# Substitutions in a helical minibinder against a staphylococcal LysR family regulator

The starting design was a 94-residue minibinder that lay with its first and third helices against a LysR family HTH-type transcriptional regulator from Staphylococcus. All structures and binding outcomes described here came from computation, not from experiment.

Target sequence: MKIIQLEYFLAIVKYNSFTKAAQFLHISQPSLTATIKKMEADLGYDLFTRSTKDIKITEKGIQFYRYASELVSTISIHDGKNV

Starting design: SNPPPPPIEVILDIIEEILERFLEHVGAKSALSELIKEMVKEFIKELRKLVPEELKKLAKNGSEEEADEFIMKLIKKLKEFLKKLKEIQEAASQ

The predicted pose of the binder on its target:
Amino acid sequence: MKIIQLEYFLAIVKYNSFTKAAQFLHISQPSLTATIKKMEADLGYDLFTRSTKDIKITEKGIQFYRYASELVSTISIHDGKNV
Amino acid sequence: SNPPPPPIEVILDIIEEILERFLEHVGAKSALSELIKEMVKEFIKELRKLVPEELKKLAKNGSEEEADEFIMKLIKKLKEFLKKLKEIQEAASQ
């Protein structure tokens, strides 16, 4: 799993929408969906529900969101970005 | 069946990528950058040693809460280690 995949996941949570997150990230929605599916395969659990009506973050997704947020926060510290 | 604990090895792989990204910002052309690379190698080796031992404990009688605590401990160790590396880098720039 890669840092870029975490950033994609965090964007979906932030915008509560795969479509809006893909627009923000400047990637296609199919690419974003494929990235999330690969993350879920690596983790061995779903981050979002598989319902075609409503896509919601799972309990495991909420837990992983906390890890991803903490890990991504370390990048802004050493990228030389203004804190 | 009980839900499995989060894959700690996935978190460790991300920690390694974060450290590799830090090394890209250090540069590659000094004795200092070679020291920092060696410190990162040793840090990763220590984490790679700790993780299998903890996985054995969790598999026998661990809870999801204990797995979460260990993952947060790994992340805290990363943050503290990166802070140390930044301090060394800044001191050498003076």

Binder helix 1 laid Val10, Ile11, Ile14 and Ile18 along a hydrophobic surface that included target Met1, Ile3, Leu6, Leu71 and Ile75. Helix 3 covered target Tyr67 and formed salt bridges with target Lys60, Arg66 and Glu70. Each mutant was compared with the parent sequence, meaning the best design up to that point. All substitutions were in the binder.

## The polar rim and the hydrophobic centre

Asp68Trp and Lys86Thr replaced an aspartate that paired with target Arg66 and hydrogen-bonded to Tyr67, and a lysine that grazed target Ile77 and His78. When they were introduced, the predicted complex was much weaker. Trp68 lay against target Gln63 and Tyr67 without either polar bond, while Thr86 stayed peripheral. Helix 1 contacts also changed, suggesting that the bulky ring disturbed the binder's seating.

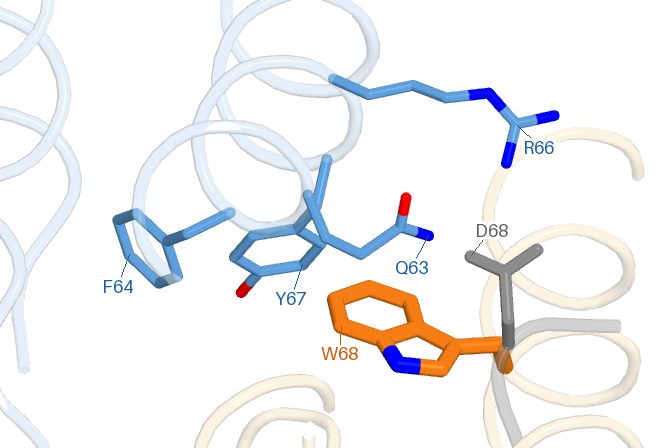
Asp68Trp near target Gln63, Arg66 and Tyr67, with the old side chain gray, the new one orange and target residues blue. Dashes in these pictures mark polar contacts in a single prediction; the text follows the consensus of the predictions, so the two can differ.

Ile11Val and Glu17Asp shortened side chains that touched, respectively, target Tyr67 and Leu71, and target Lys2 and Ile3. Binding was evaluated for the pair, which neither helped nor hurt it in the prediction. Val11 had no steady partner, but Asp17 kept the hydrogen bond to the target Ile3 backbone and gained a salt bridge with Lys2, possibly in compensation.

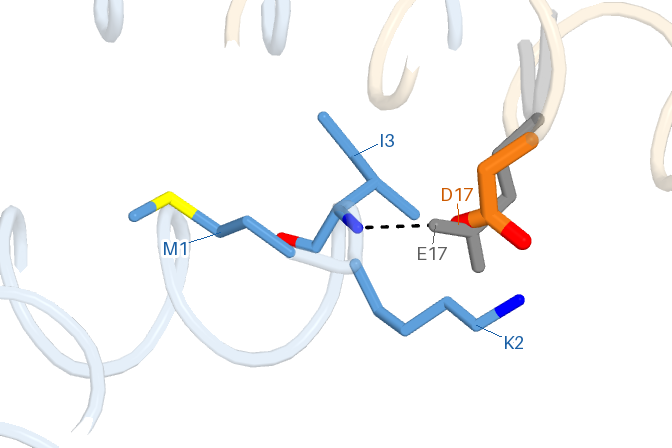
Glu17Asp beside target Met1, Lys2 and Ile3.

Ile14Val and Ile75Arg altered two central residues, the first resting on target Met1, Leu6 and Leu71, the second on target Tyr67, Glu70 and Leu71. Against the target, this form was predicted to perform far worse than the parent sequence. It could not be placed reliably; a smaller side chain or a charge in the hydrophobic centre could have been responsible.

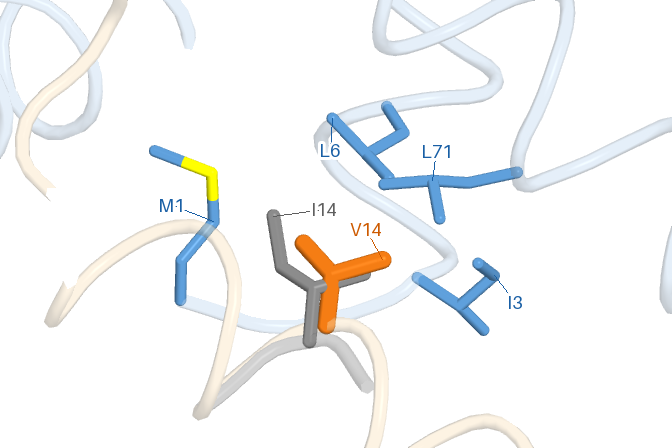
Ile14Val among target Met1, Ile3, Leu6 and Leu71.

Ile18Met changed a residue packed on target Ile3, Leu71 and Ile75, and His25Asn removed a hydrogen-bond partner of target Asp79. The pair was flagged for a predicted loss of affinity. Met18 kept those contacts and reached target Thr74, but Asn25 engaged nothing steadily. The missing bond or methionine's flexibility may have outweighed the added reach.

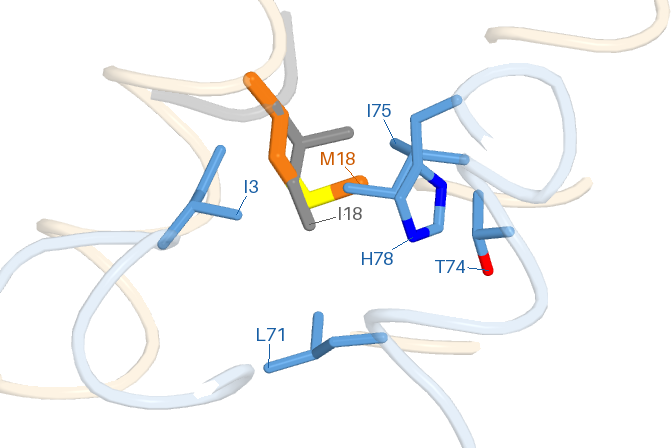
Ile18Met near target Ile3, Leu71, Thr74 and Ile75.

Val10Ala trimmed a side chain touching target Met1, Asp42 and Leu43, while Ile11Tyr enlarged its neighbour over target Tyr67 and Leu71. With both introduced, the modelled complex was weaker. Tyr11 added target Phe64, but Ala10 retained only Met1, so the ring apparently did not make up for the lost packing.

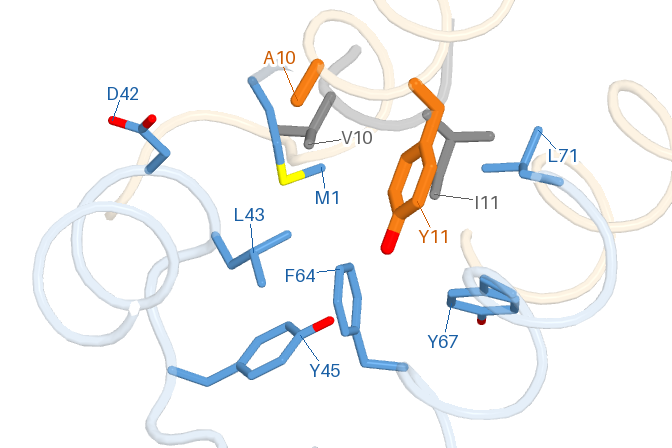
Val10Ala and Ile11Tyr near target Met1, Leu43, Phe64 and Tyr67.

## The faces of helices 1 and 3

Ile18Met returned with Phe22Arg, Glu64Asp and Asp68Glu, the latter three at residues contacting target His78, Lys60, and Arg66 and Tyr67, respectively. Binding was evaluated for the set, which was predicted to hurt it greatly. Met18 again reached target Thr74, but Arg22 and Asp64 had no steady partners, and Glu68 held Tyr67 without Arg66. Conserving charge did not preserve the salt bridges, probably because they also depended on side-chain length.

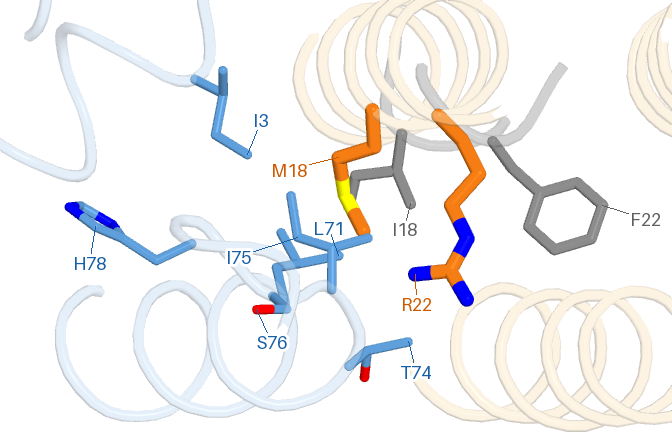
Ile18Met and Phe22Arg near target Ile3, Ile75 and His78.

Pro7Leu replaced a proline on target Tyr45, and Ile18Leu moved the branch point of the residue on target Ile3, Leu71 and Ile75. This form's computed binding was on a par with that of the parent sequence. Leu7 switched to target Phe64 and Tyr67, and Leu18 kept all of isoleucine's partners, as might be expected from its equal size and hydrophobicity.

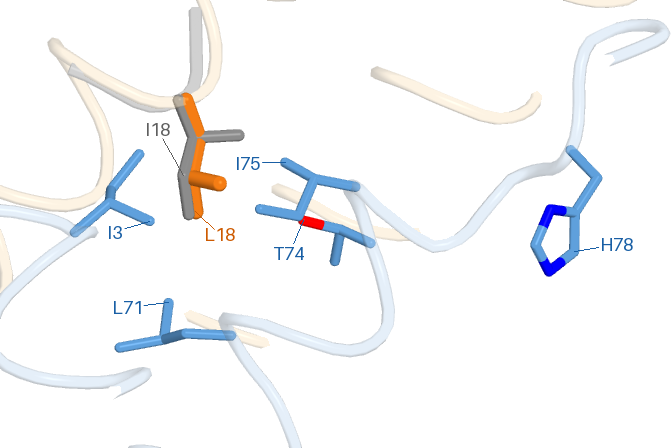
Ile18Leu near target Ile3, Leu71 and Ile75.

Ile15Phe, Glu64Tyr, Met72Trp and Leu78Lys came together. Glu64 had paired with target Lys60, Met72 had rested on target Tyr67, and Ile15 and Leu78 had only brushed target Leu71, the latter also Thr74. The mutant was flagged for a large predicted loss of affinity. No dependable binding mode emerged. Larger rings and a new charge may have disrupted the interface or the binder's own core.

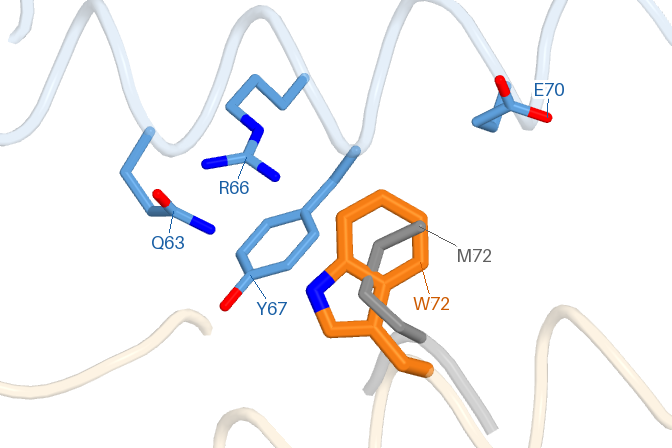
Met72Trp near target Arg66, Tyr67 and Glu70.

Ile11Leu and Phe22Leu placed leucines where the parent sequence touched target Tyr67 and Leu71, and target His78. When they were introduced, the predicted complex was weaker. Both leucines kept the original partners, so the contacts did not explain the decline.

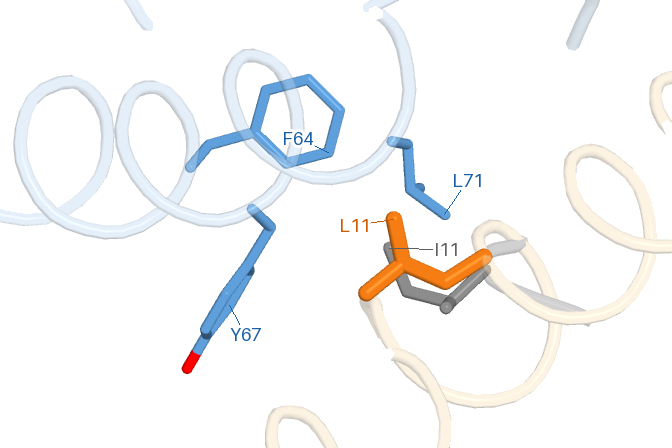
Ile11Leu near target Phe64, Tyr67 and Leu71.

Ile14Leu reshaped the residue on target Met1, Leu6 and Leu71, and Asp68Arg reversed the charge facing target Arg66. On evaluation, they neither helped nor hurt predicted binding. Leu14 extended to target Lys2 and Ile3, whereas Arg68 only skimmed Gln63 and Tyr67. The Arg66 salt bridge thus appeared dispensable here, perhaps offset by new packing from Leu14 and the binder's N-terminal prolines.

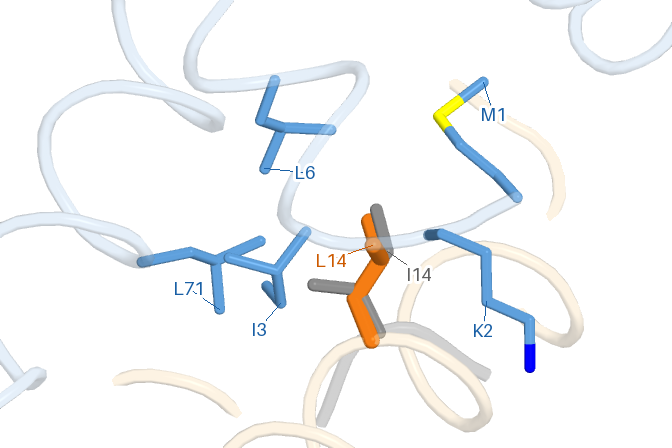
Ile14Leu among target Met1, Lys2, Ile3, Leu6 and Leu71.

## The target's N-terminus and surrounding contacts

Glu17Tyr, Glu64Ser, Ile71Ala and Leu82Met altered residues that met the target at Lys2 and Ile3, Lys60, Tyr67 and Thr74, respectively. This form was predicted to perform far worse than the parent sequence. Tyr17 kept its packing but lost the backbone hydrogen bond, Ser64 disengaged, Ala71 still touched target Tyr67, and Met82 moved to target His78. The polar losses and the smaller residue at 71 may all have contributed.

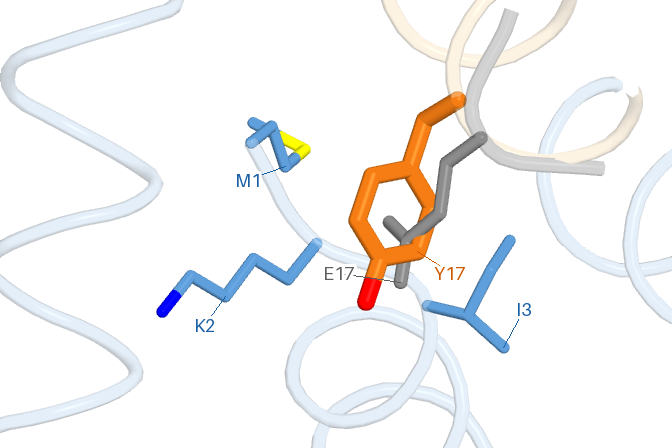
Glu17Tyr beside target Met1, Lys2 and Ile3.

Ile18Ser and Leu82Ala shrank the residues on target Ile3, Leu71 and Ile75, and on target Thr74. They were flagged for reduced affinity in the model. Ser18 reached only target Ile75, and Ala82 touched His78 instead of Thr74. A small polar side chain at 18 probably left the hydrophobic patch poorly covered.

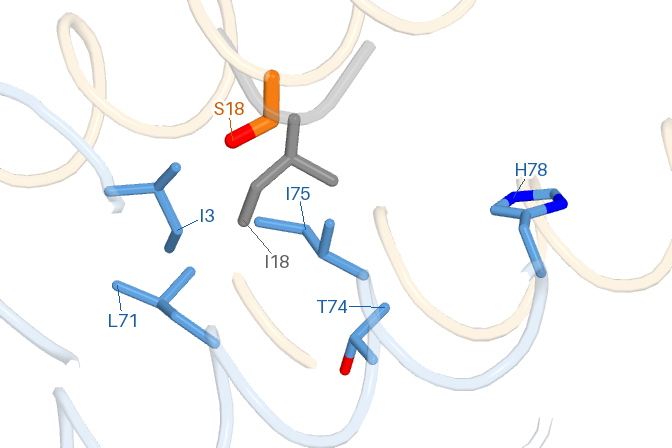
Ile18Ser near target Ile3, Leu71 and Ile75.

Ile11Leu was combined with Glu17Pro, Arg21Glu and Glu64Ala, affecting the packing on target Tyr67 and Leu71, the bond to the Ile3 backbone, and the salt bridges with target Asp79 and Lys60. With these introduced, the computed complex was much weaker. The binder's position became uncertain. Proline could have distorted helix 1, and Glu21 could have repelled target Asp79.

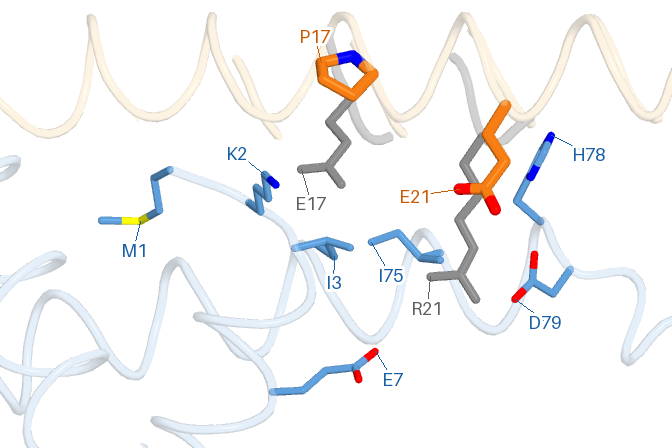
Glu17Pro and Arg21Glu near target Lys2, Ile3, Ile75 and Asp79.

Glu17His, Glu64Leu and Asp68Trp replaced the acidic partners of target Ile3, Lys60 and Arg66, while Lys86Tyr changed a marginal neighbour of target Ile77 and His78. Binding was evaluated for the combination, which hurt it in the prediction. The binder shifted, with Trp68 on target Gln63 and Tyr67 and Tyr86 on His78 and Gly80, while His17 and Leu64 made little or no contact. Aromatic packing seemingly did not replace the polar bonds.

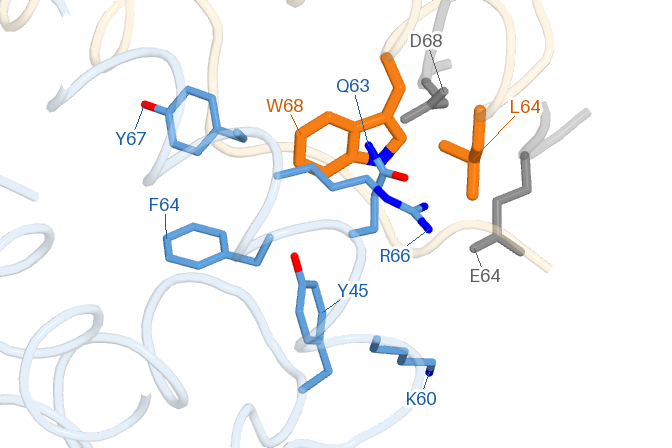
Glu64Leu and Asp68Trp near target Lys60, Gln63, Arg66 and Tyr67.

Val10Thr, Glu17Asp, Asp68Met and Lys79Glu changed residues facing target Met1, Asp42 and Leu43; Lys2 and Ile3; Arg66 and Tyr67; and Glu70 and Thr74, in that order. The modelled performance of this form was far below that of the parent sequence. Asp17 kept its backbone bond, but Thr10 lost target Asp42 and neither Met68 nor Glu79 formed a salt bridge. Since substitutions at 17 and 68 had been tolerated earlier, repulsion between Glu79 and target Glu70 was a plausible contributor.

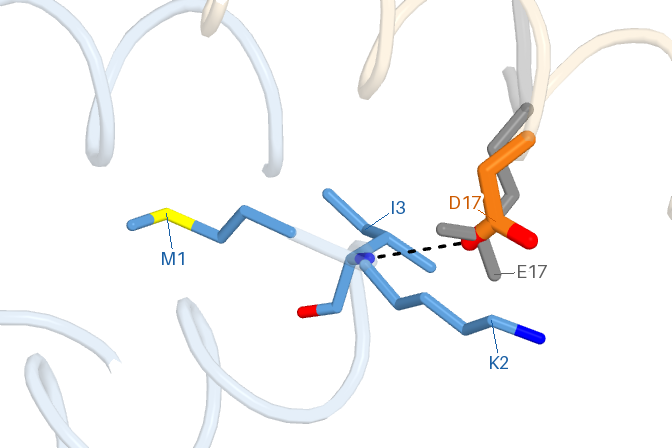
Glu17Asp next to target Met1, Lys2 and Ile3.

Glu17Ile and Ile18Val altered adjacent residues that both touched target Ile3, the first also bonding to its backbone. The pair was flagged for a large drop in predicted affinity. Ile17 packed on target Ile3 but could not hydrogen-bond through its side chain, and Val18 reached only target Ile75. Together they probably loosened the hold on the target's N-terminus.

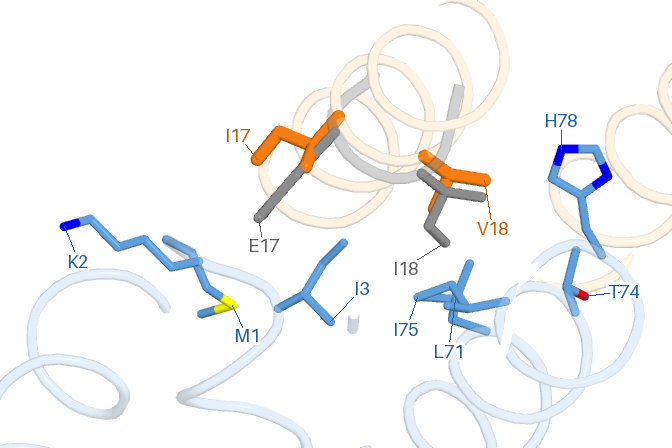
Glu17Ile and Ile18Val near target Ile3, Leu71 and Ile75.

Pro6Asn replaced a proline with no steady partner, and Glu17Lys reversed the charge beside target Lys2 and Ile3. When they were introduced, the predicted complex was tighter, and this mutant became the parent sequence. Lys17 still packed on target Ile3 but now hydrogen-bonded to the Met1 backbone, while Asn6 grazed target Asp42. Lysine's long, donor-tipped chain may have suited this exposed backbone, although its effect was not isolated.

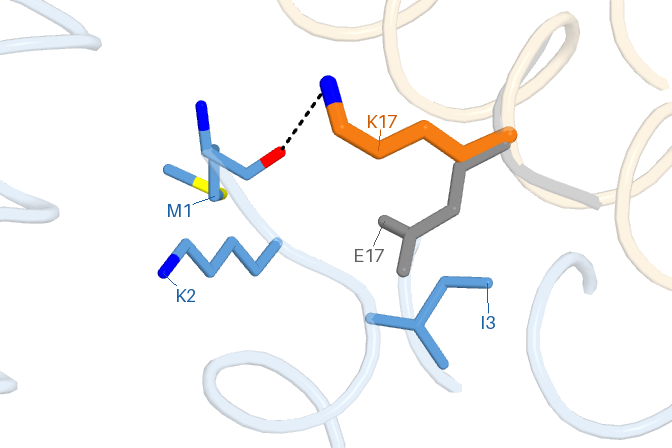
Glu17Lys beside target Met1, Lys2 and Ile3.

Pro7Val, Ile11Val, Arg21Lys and Ile71Val were made in the new parent sequence, where Pro7 touched target Tyr45, Ile11 and Ile71 touched target Tyr67, and Arg21 touched target Ile75 and Asn82. Binding was evaluated for the set, which was predicted to help, and all four were carried forward. Val7 packed on target Leu43, Phe64 and Tyr67, and Val11 moved to Leu71, while Lys21 kept target Ile75 and Val71 kept Tyr67. Asn6 also gained target Leu43, suggesting that the start of helix 1 had settled more closely.

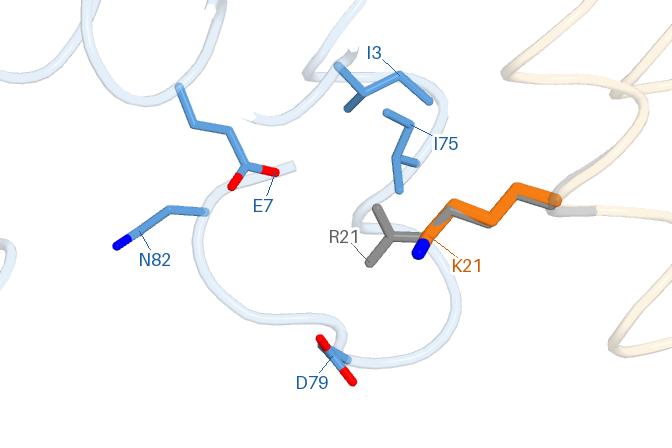
Arg21Lys near target Ile75, Asp79 and Asn82.

## The assembled interface

This last mutant was the best overall, carrying Pro6Asn, Pro7Val, Ile11Val, Glu17Lys, Arg21Lys and Ile71Val. It was predicted to bind far better than the starting design, with a confidently modelled interface.

Final design: SNPPPNVIEVVLDIIEKILEKFLEHVGAKSALSELIKEMVKEFIKELRKLVPEELKKLAKNGSEEEADEFVMKLIKKLKEFLKKLKEIQEAASQ

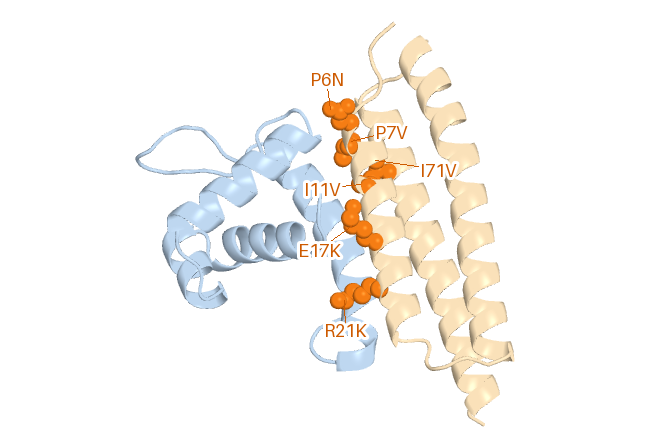
The final complex, with the target pale blue, the binder pale orange and side chains differing from the start as orange spheres.

The predictions favored aliphatic side chains along binder helix 1: valines at 7, 10 and 11 over target Met1, Leu43, Phe64, Tyr67 and Leu71, and isoleucine or leucine at 14 and 18 around target Ile3, Leu6, Leu71 and Ile75. At 17 they favored a side chain able to hydrogen-bond to the target's N-terminal backbone, with lysine in the best design. On helix 3, Val71, Met72 and Ile75 covered target Tyr67, flanked by Glu64, Asp68 and Lys79 opposite target Lys60, Arg66 and Glu70, although the first two salt bridges were not always required.

The predictions disfavored mutants with smaller residues at binder positions 10, 14 or 18, tryptophan at 68 or 72, arginine at 75, proline at 17, or acids facing target Glu70 or Asp79. Because substitutions were always tested in groups, these preferences remained inferences about individual positions.